Side-chain preferences of a minibinder against a GNAT family acetyltransferase

The target is a Micromonospora acetyltransferase of the GNAT family, or possibly one domain of it: MGVFVVDKPDRPGELAACAVGTIDRRLGGPTNPSGLTGYVYNVVTDPGCRRRGYSRACLEALLEWFAGRGVRKIDLRASADGEPLYRSLGFVAVSGPTMRLNLPPR

The starting design is a 78-residue minibinder: QSSYSLFFERVRGKKTISYEVTDPKIARKISDELEKFPLDGSLESMRKFIKLALKLFEKYGVPKPEKPFKFKLFYANN

Co-folded model of the target and the binder:
């Protein structure tokens, strides 16, 4: 797990931005022989701190952390607000809907 | 091996506070607790998550870092 946080410059202890990443081991294949997949989530910026590069800084640090762990495949669910930032970092949309089954407790 | 690595970094002014947990058993225990925490995409949930992480670091004796700023994190003056 990688956790990257920036505090507000004028209010230490108050958050300006964050990003969180996890690494899962899955079956390896031709396009991802290690089977390592990075997952980016909880990319958040304080509304008053937007357009200052804080989220980009958190993401760049997180991506460097992934690279240092040998992770080359990195997935996220993009919000509309975040999509331009993710594209600028080299993320591309993948085809097909995300689907979920919630099984009840036994 | 990589599933047992935990890295936490916080930028506060000119200081960078970084925790790295390299013991696989400790990293797994802390990561398992943190992965259960319900992050909802808000900074409020993130504050609670950080508070839990810092408590777990103390509980398991994770050393408090003393290293200066290492990463190219941008910090705007306003």

The binder's first strand pairs with the target's N-terminal strand through backbone hydrogen bonds to M1, V3, V5 and D7. On one side of this pairing, the binder's helices cover target M1, V3, V5, L15, C18 and V20; on the other, its strand meets target F4, W65 and R69. All structures and binding effects described here come from computation, and none has been measured. Each round mutates the best design so far, called the reference. Mutated positions always belong to the binder, and the residues they contact belong to the target.

Round 1 changes R to W at position 12, L to F at 43, R to K at 47 and Y to V at 75. Binder R12 forms a salt bridge with target D7, L43 lies against L15, V44 and D46, R47 grazes L15, and Y75 has no steady partner. These mutations seem unfavorable to predicted binding. The binder shifts: W12 reaches target P9 but gives up the salt bridge, and F43 trades V44 for A16 and T45. The lost charge pair or the bulkier rings may be responsible.

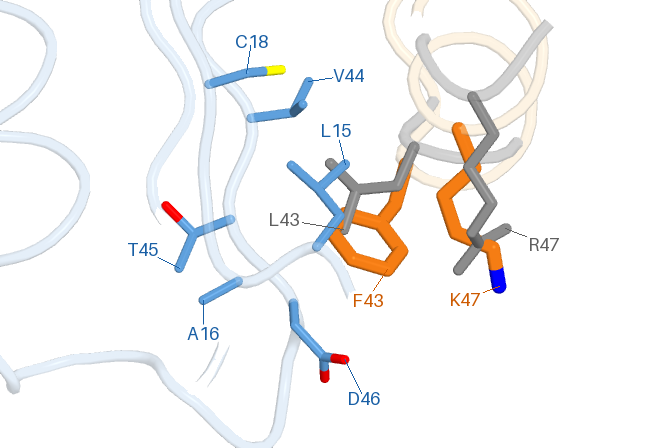
L to F at 43 and R to K at 47 near target L15, V44 and D46, with old side chains gray, new ones orange and target residues blue. Dashes in these pictures mark polar contacts in a single prediction; the description keeps to bonds found in a majority of the models.

Round 2 changes E to Y at position 20, E to Q at 35 and N to E at 78. Binder E20 pairs with target R69, E35 rests against M1, and N78 makes no lasting contact. Modeling suggests that affinity is about the same, and the reference stays. Y20 hydrogen-bonds to target R69 and Q35 still meets M1, so neither contact appears to need a negative charge.

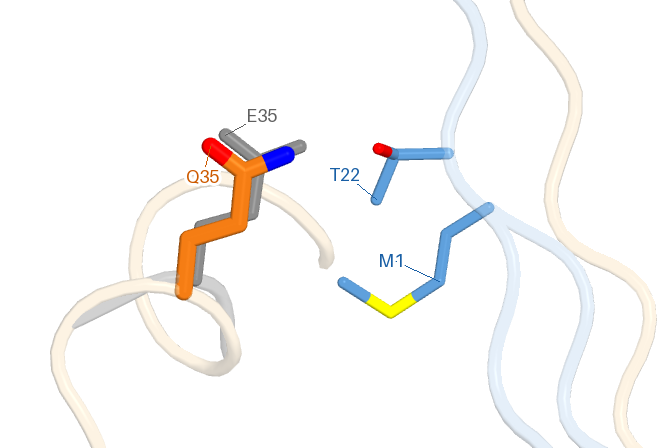
E to Q at 35, with target M1 and T22.

Round 3 changes S to E at position 5, E to M at 9 and F to Y at 71. Binder S5 hydrogen-bonds to target R69, E9 lies against F4, and F71 has no steady partner. The result is predicted to bind more tightly and becomes the reference. E5 forms a salt bridge with target R69, Y71 meets E64 and W65, and M9 keeps the strand pairing. Methionine plausibly suits the nonpolar ring of F4 better than a carboxylate does, although the three contributions cannot be separated.

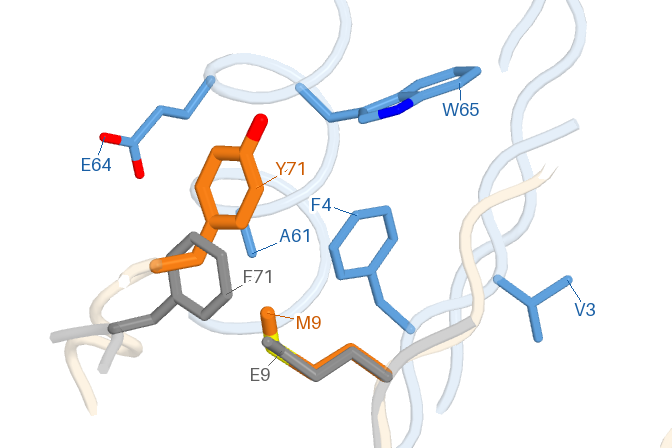
E to M at 9 and F to Y at 71, with target F4, E64 and W65.

Round 4 changes E to N at position 20, F to Y at 49 and Y to L at 71. Binder E20 now lacks a steady contact, F49 sits on target V3, and Y71 on E64 and W65. Against the reference, computed binding is weaker. L71 loses its contacts, Y49 moves from target V3 to M1, and binder L34 leaves M1. Removing one ring and making another more polar may loosen both sides of the interface.

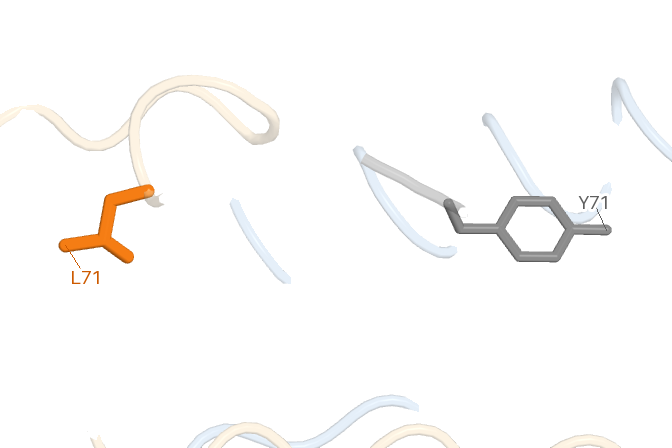
Y to L at 71, with the old binder laid onto the new pose and no target residue close enough to draw.

Round 5 changes S to P at position 2 and N to Q at 78, terminal residues that only brush target R25 and R52, respectively. The predicted outcome is essentially no change in affinity, and neither mutation is kept. Neither new residue holds a contact, consistent with both sitting outside the main interface.

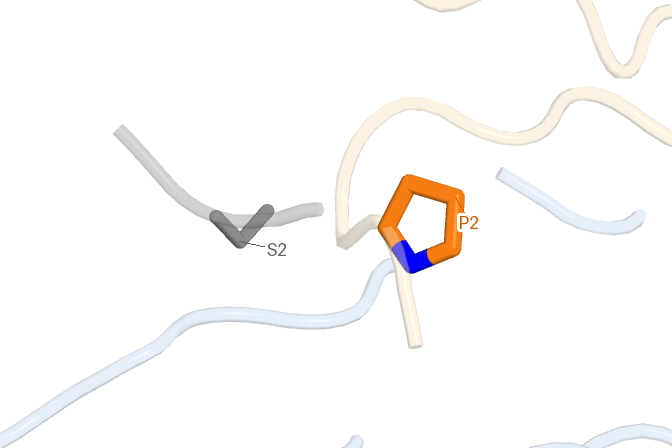
S to P at 2, with the old binder laid onto the new pose and no target residue within drawing range.

Round 6 changes Y to E at position 4 and Y to F at 75. Binder Y4 has no steady partner, while Y75 lies against target Y54 and A57. The pair appears favorable to predicted binding and is carried forward. E4 makes no lasting contact and F75 retains only target Y54, so the contacts do not explain the gain.

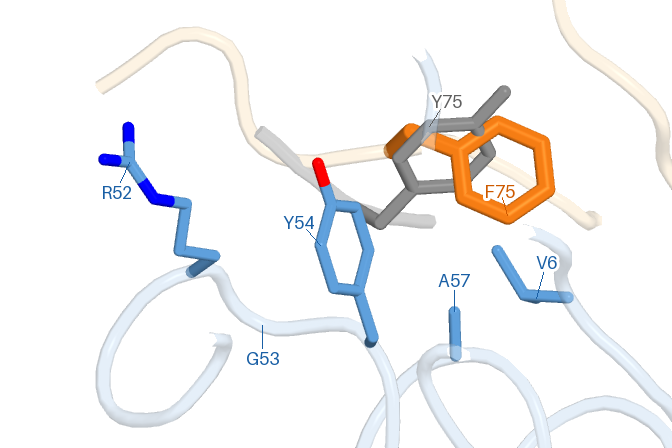
Y to F at 75, with target Y54 and A57.

Round 7 changes R to N at position 10, D to P at 40 and L to F at 73. Binder R10 lies on target V5, pairs with D7 and hydrogen-bonds to the G13 backbone; D40 grazes N42, and L73 covers A57 and A61. Modeling suggests a large loss of affinity. P40 gains a backbone bond to target N42, but N10 loses the salt bridge and the G13 bond, and F73 disengages. The binder shifts and its V11 unpairs from target D7. Asparagine is probably too short, as well as uncharged, to replace arginine.

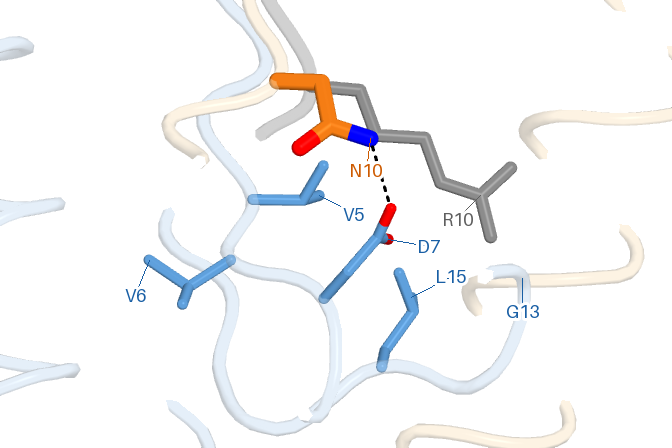
R to N at 10, with target V5, D7 and G13.

Round 8 changes F to H at position 7, R to S at 12 and F to Y at 49. Binder F7 sits against target F4 and W65, R12 pairs with D7, and F49 covers V3. The resulting binder is expected to be much looser than the reference. H7 keeps the same neighbors, S12 offers target D7 only a neutral hydrogen bond, and Y49 scarcely reaches V3. Weaker charge pairing and poorer nonpolar burial may both contribute.

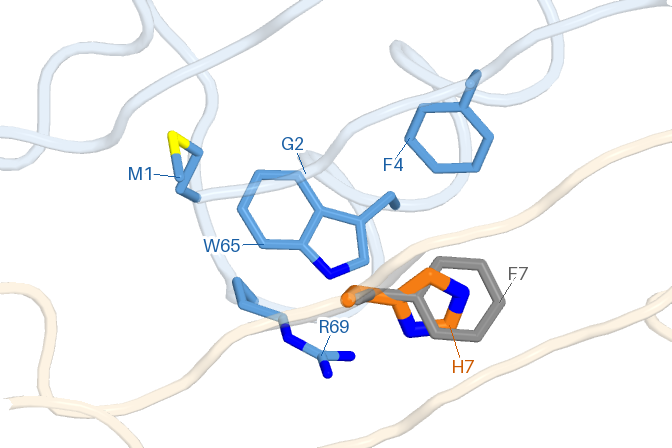
F to H at 7, with target F4, W65 and R69.

Round 9 changes L to Y at position 6, F to W at 7, D to T at 40 and G to L at 41. Binder L6 touches target M1 and F7 meets F4 and W65, while D40 brushes N42 and G41 binds it through the backbone. Compared with the reference, modeled binding is far weaker. W7 loses target F4, L41 replaces the hydrogen bond with contacts to N42 and V44, and the binder's V11 unpairs from D7. The added bulk probably drives the accompanying shift in pose.

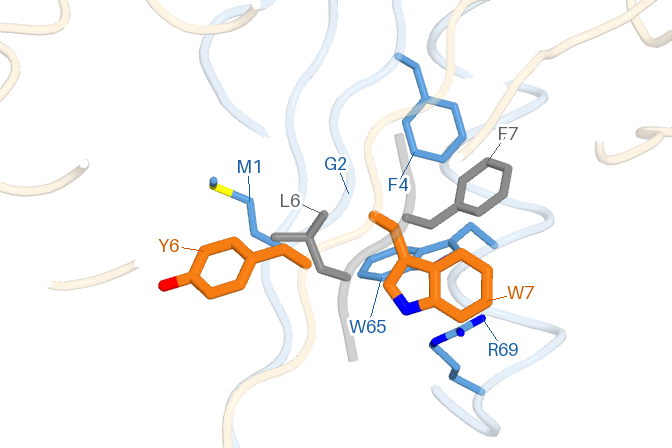
F to W at 7 and L to Y at 6, with target M1, F4 and W65.

Round 10 changes F to E at position 8, V to I at 11, G to S at 41 and Y to F at 71. Binder F8 covers target V3, V11 pairs with V5 and D7, G41 bonds to N42, and Y71 meets E64 and W65. The prediction is a steep loss of affinity. No reliable complex emerges, so new contacts cannot be assigned. A carboxylate facing nonpolar target V3 is one plausible cause.

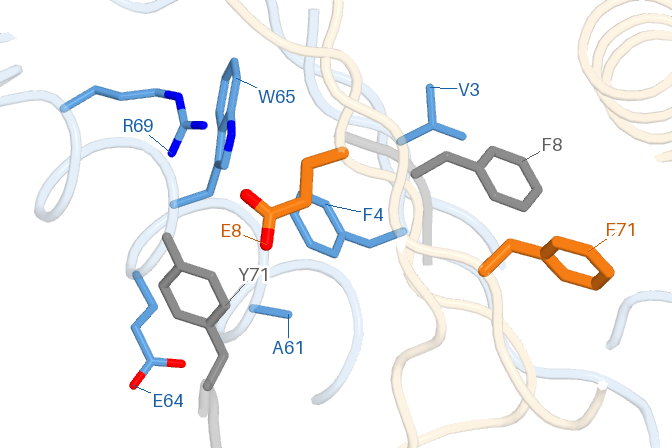
F to E at 8 and Y to F at 71, with target V3, E64 and W65.

Round 11 changes E to L at position 5, F to M at 7, M to F at 46 and L to I at 73. Binder E5 pairs with target R69, F7 meets F4 and W65, M46 rests on L15, C18 and V20, and L73 covers A57 and A61. This set seems strongly unfavorable to predicted binding. L5 loses the salt bridge and its backbone bond to target M1, M7 loses F4, and I73 makes only glancing contact. F46 additionally reaches target V3 and V5, but the pose shifts, perhaps because a rigid ring fits less readily than flexible methionine.

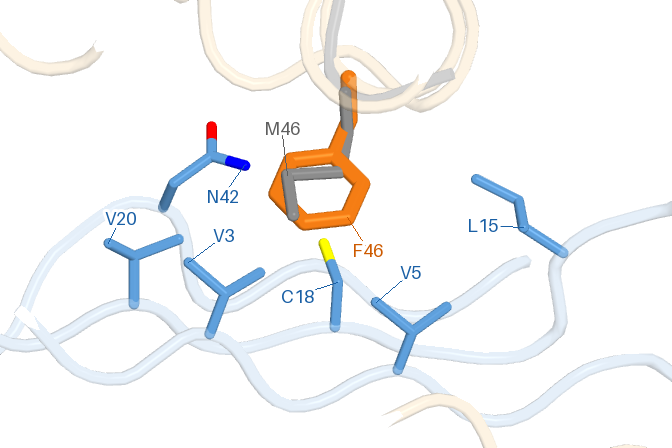
M to F at 46, with target V3, V5, L15, C18 and V20.

Round 12 changes R to K at position 10, F to L at 75 and A to Q at 76. Binder R10 engages target V5, D7 and G13, F75 lies against Y54, and A76 grazes R52. Modeling suggests that affinity falls sharply. Q76 gains a hydrogen bond to target R56, but L75 leaves Y54, and K10 keeps the salt bridge while losing G13. Charge alone may be insufficient here, since arginine's broad guanidinium group can serve two partners more readily than lysine's amine.

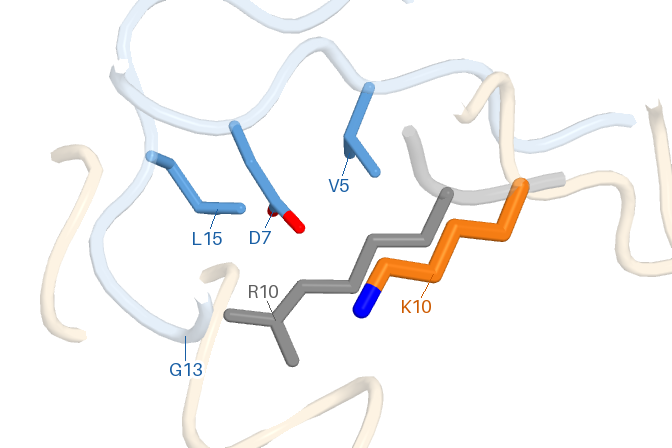
R to K at 10, with target V5, D7 and G13.

Round 13 changes L to N at position 6, L to G at 39 and L to Y at 43. These leucines contact, respectively, target M1, N42, and the patch formed by L15, V44 and D46. The variant is predicted to bind far more loosely, and its placement on the target is too uncertain to describe. Stripping two nonpolar contacts while enlarging a third side chain could account for this.

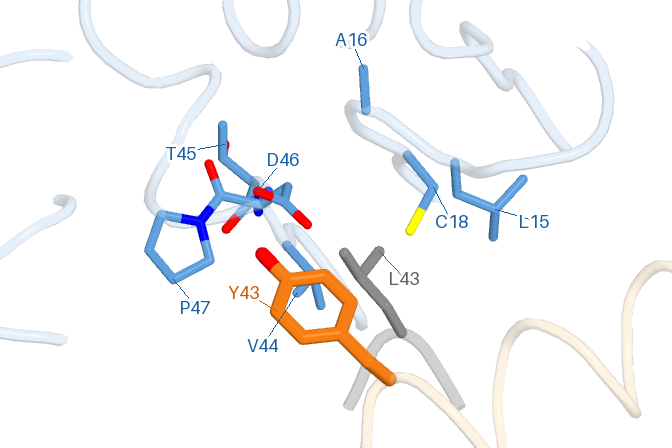
L to Y at 43, with the variant laid onto the earlier design's pose near target L15, V44 and D46.

Round 14 changes S to N at position 3, E to A at 5, F to Y at 7 and N to Q at 78. Binder S3 and N78 have no steady partners, E5 pairs with target R69, and F7 meets F4 and W65. Against the reference, computed binding is stronger, and all four mutations are kept. N3 reaches target L36, Y7 preserves the aromatic contacts, and binder R12 gains P12. A5 keeps its backbone bond to target M1 without the salt bridge, which therefore seems dispensable in this setting. No single mutation can be credited.

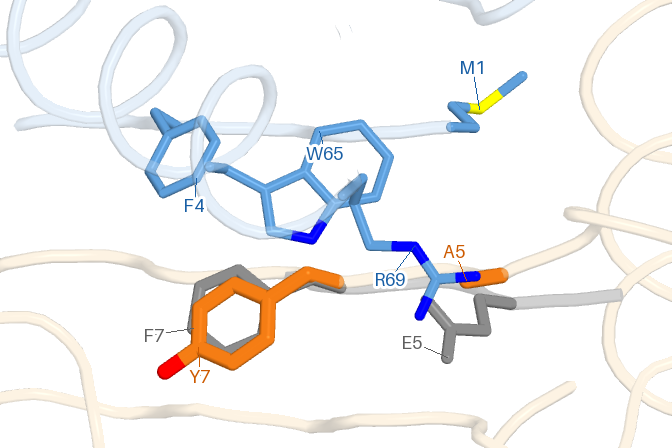
F to Y at 7 and E to A at 5, with target M1, F4, W65 and R69.

Round 15 changes Y to R at position 7, R to E at 47, F to Y at 49 and F to L at 69. Binder Y7 and F69 both lie against target F4 and W65, with F69 also touching E64; R47 grazes L15 and F49 covers V3. The expected outcome is a large drop in affinity. R7 and Y49 keep their partners and E47 meets target L15, but L69 disengages. Taking two rings away from the target's aromatic patch is a likely cost.

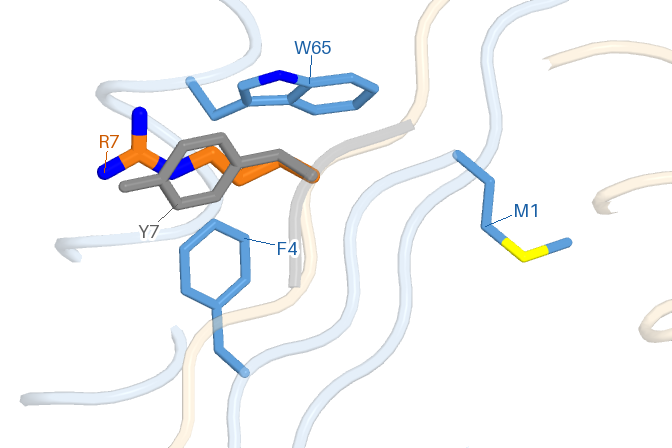
Y to R at 7, with target M1, F4 and W65.

Round 16 changes M to L at position 9, E to A at 35, L to I at 39 and F to L at 74, which contact target F4, M1, N42 and V6, respectively. The combination appears highly unfavorable to predicted binding. L9 retains target F4, but A35 loses M1, I39 scarcely reaches N42, and L74 leaves V6. The binder's L34 and F49 also lose their contacts, suggesting that shorter or differently branched side chains unsettle the wider fit.

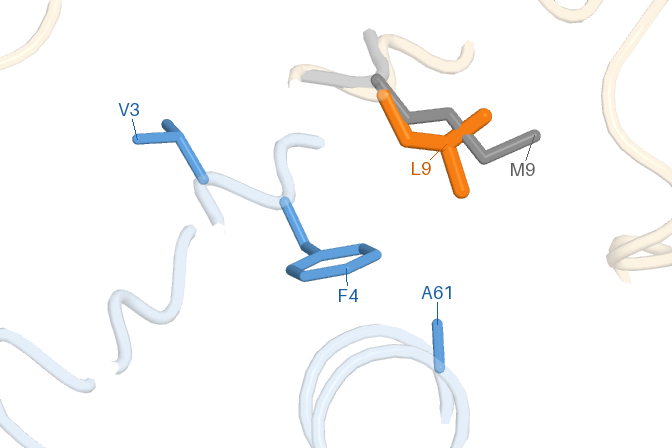
M to L at 9, with target V3, F4 and A61.

Round 17 changes F to W at position 8 and R to I at 10. Binder F8 covers target V3, and R10 engages V5, D7 and G13. Modeling suggests that the binder loses much of its affinity. W8 extends to target M1, I10 has no polar group to offer D7 or G13, and backbone bonds to M1, V3 and V5 are lost as the pose shifts. A larger ring and a missing anchor may together pry the strands apart.

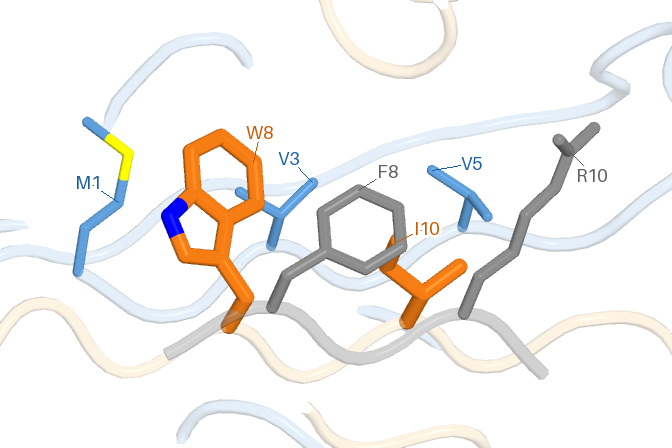
R to I at 10 and F to W at 8, with target M1, V3 and V5 and the old binder laid onto the new pose.

Round 18 changes L to Y at position 34 and E to P at 35, both helical residues resting against target M1. The result is predicted to bind much more loosely than the reference. Y34 only skims target M1, P35 loses it, and the binder's Y7 and R10 lose F4 and G13, respectively. Proline lacks a backbone amide hydrogen and may distort the helix, though the larger tyrosine could also contribute.

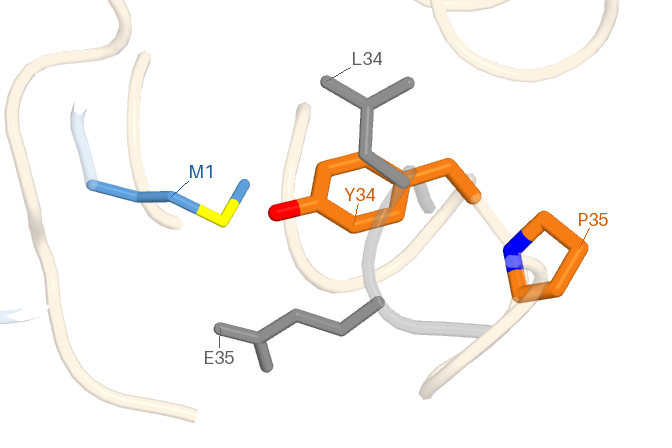
E to P at 35 and L to Y at 34, with target M1 and the old binder laid onto the new pose.

The best design overall combines the mutations of rounds 3, 6 and 14. It has a confidently modeled interface and is predicted to bind far better than the starting design: QSNEALYFMRVRGKKTISYEVTDPKIARKISDELEKFPLDGSLESMRKFIKLALKLFEKYGVPKPEKPFKYKLFFANQ

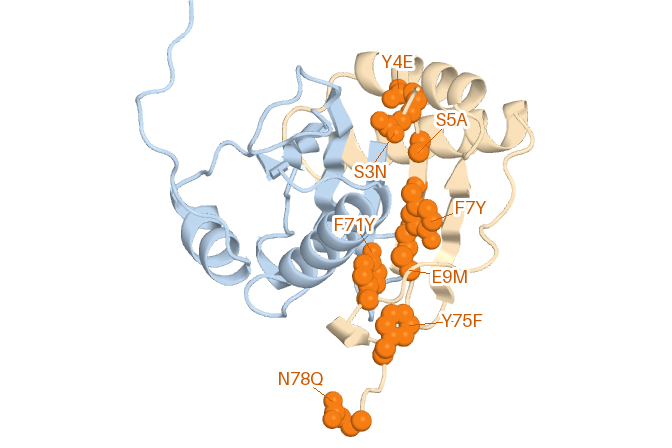
The whole final complex, with the target pale blue, the binder pale orange and side chains that differ from the start as orange spheres.

The predictions favor, above all, an intact pairing between binder positions 5, 7, 9 and 11 and the backbone of target M1, V3, V5 and D7. They favor arginine at 10 and 12 beside target D7, with position 10 also reaching G13. Target F4 and W65 are best served by phenylalanine or tyrosine at 7 and phenylalanine at 69, supported by methionine at 9. The binder's Y71, L73 and F74 extend this face toward target V6, A57 and A61. On the other face, the predictions favor closely fitting nonpolar side chains: binder L6 and L34 on target M1, F8 and F49 on V3, and L43, M46 and I50 around L15. Binder L39 and G41 hold target N42, whereas the chain ends tolerate change and a salt bridge to target R69 appears optional.

The predictions disfavor larger rings at 7, 8, 43 and 46, charge or added polarity at 6, 8 and 49, a side chain at 41, proline at 35, and replacement of either arginine beside target D7. Because every round combines mutations, these preferences are inferences from sets of changes and are not established one position at a time.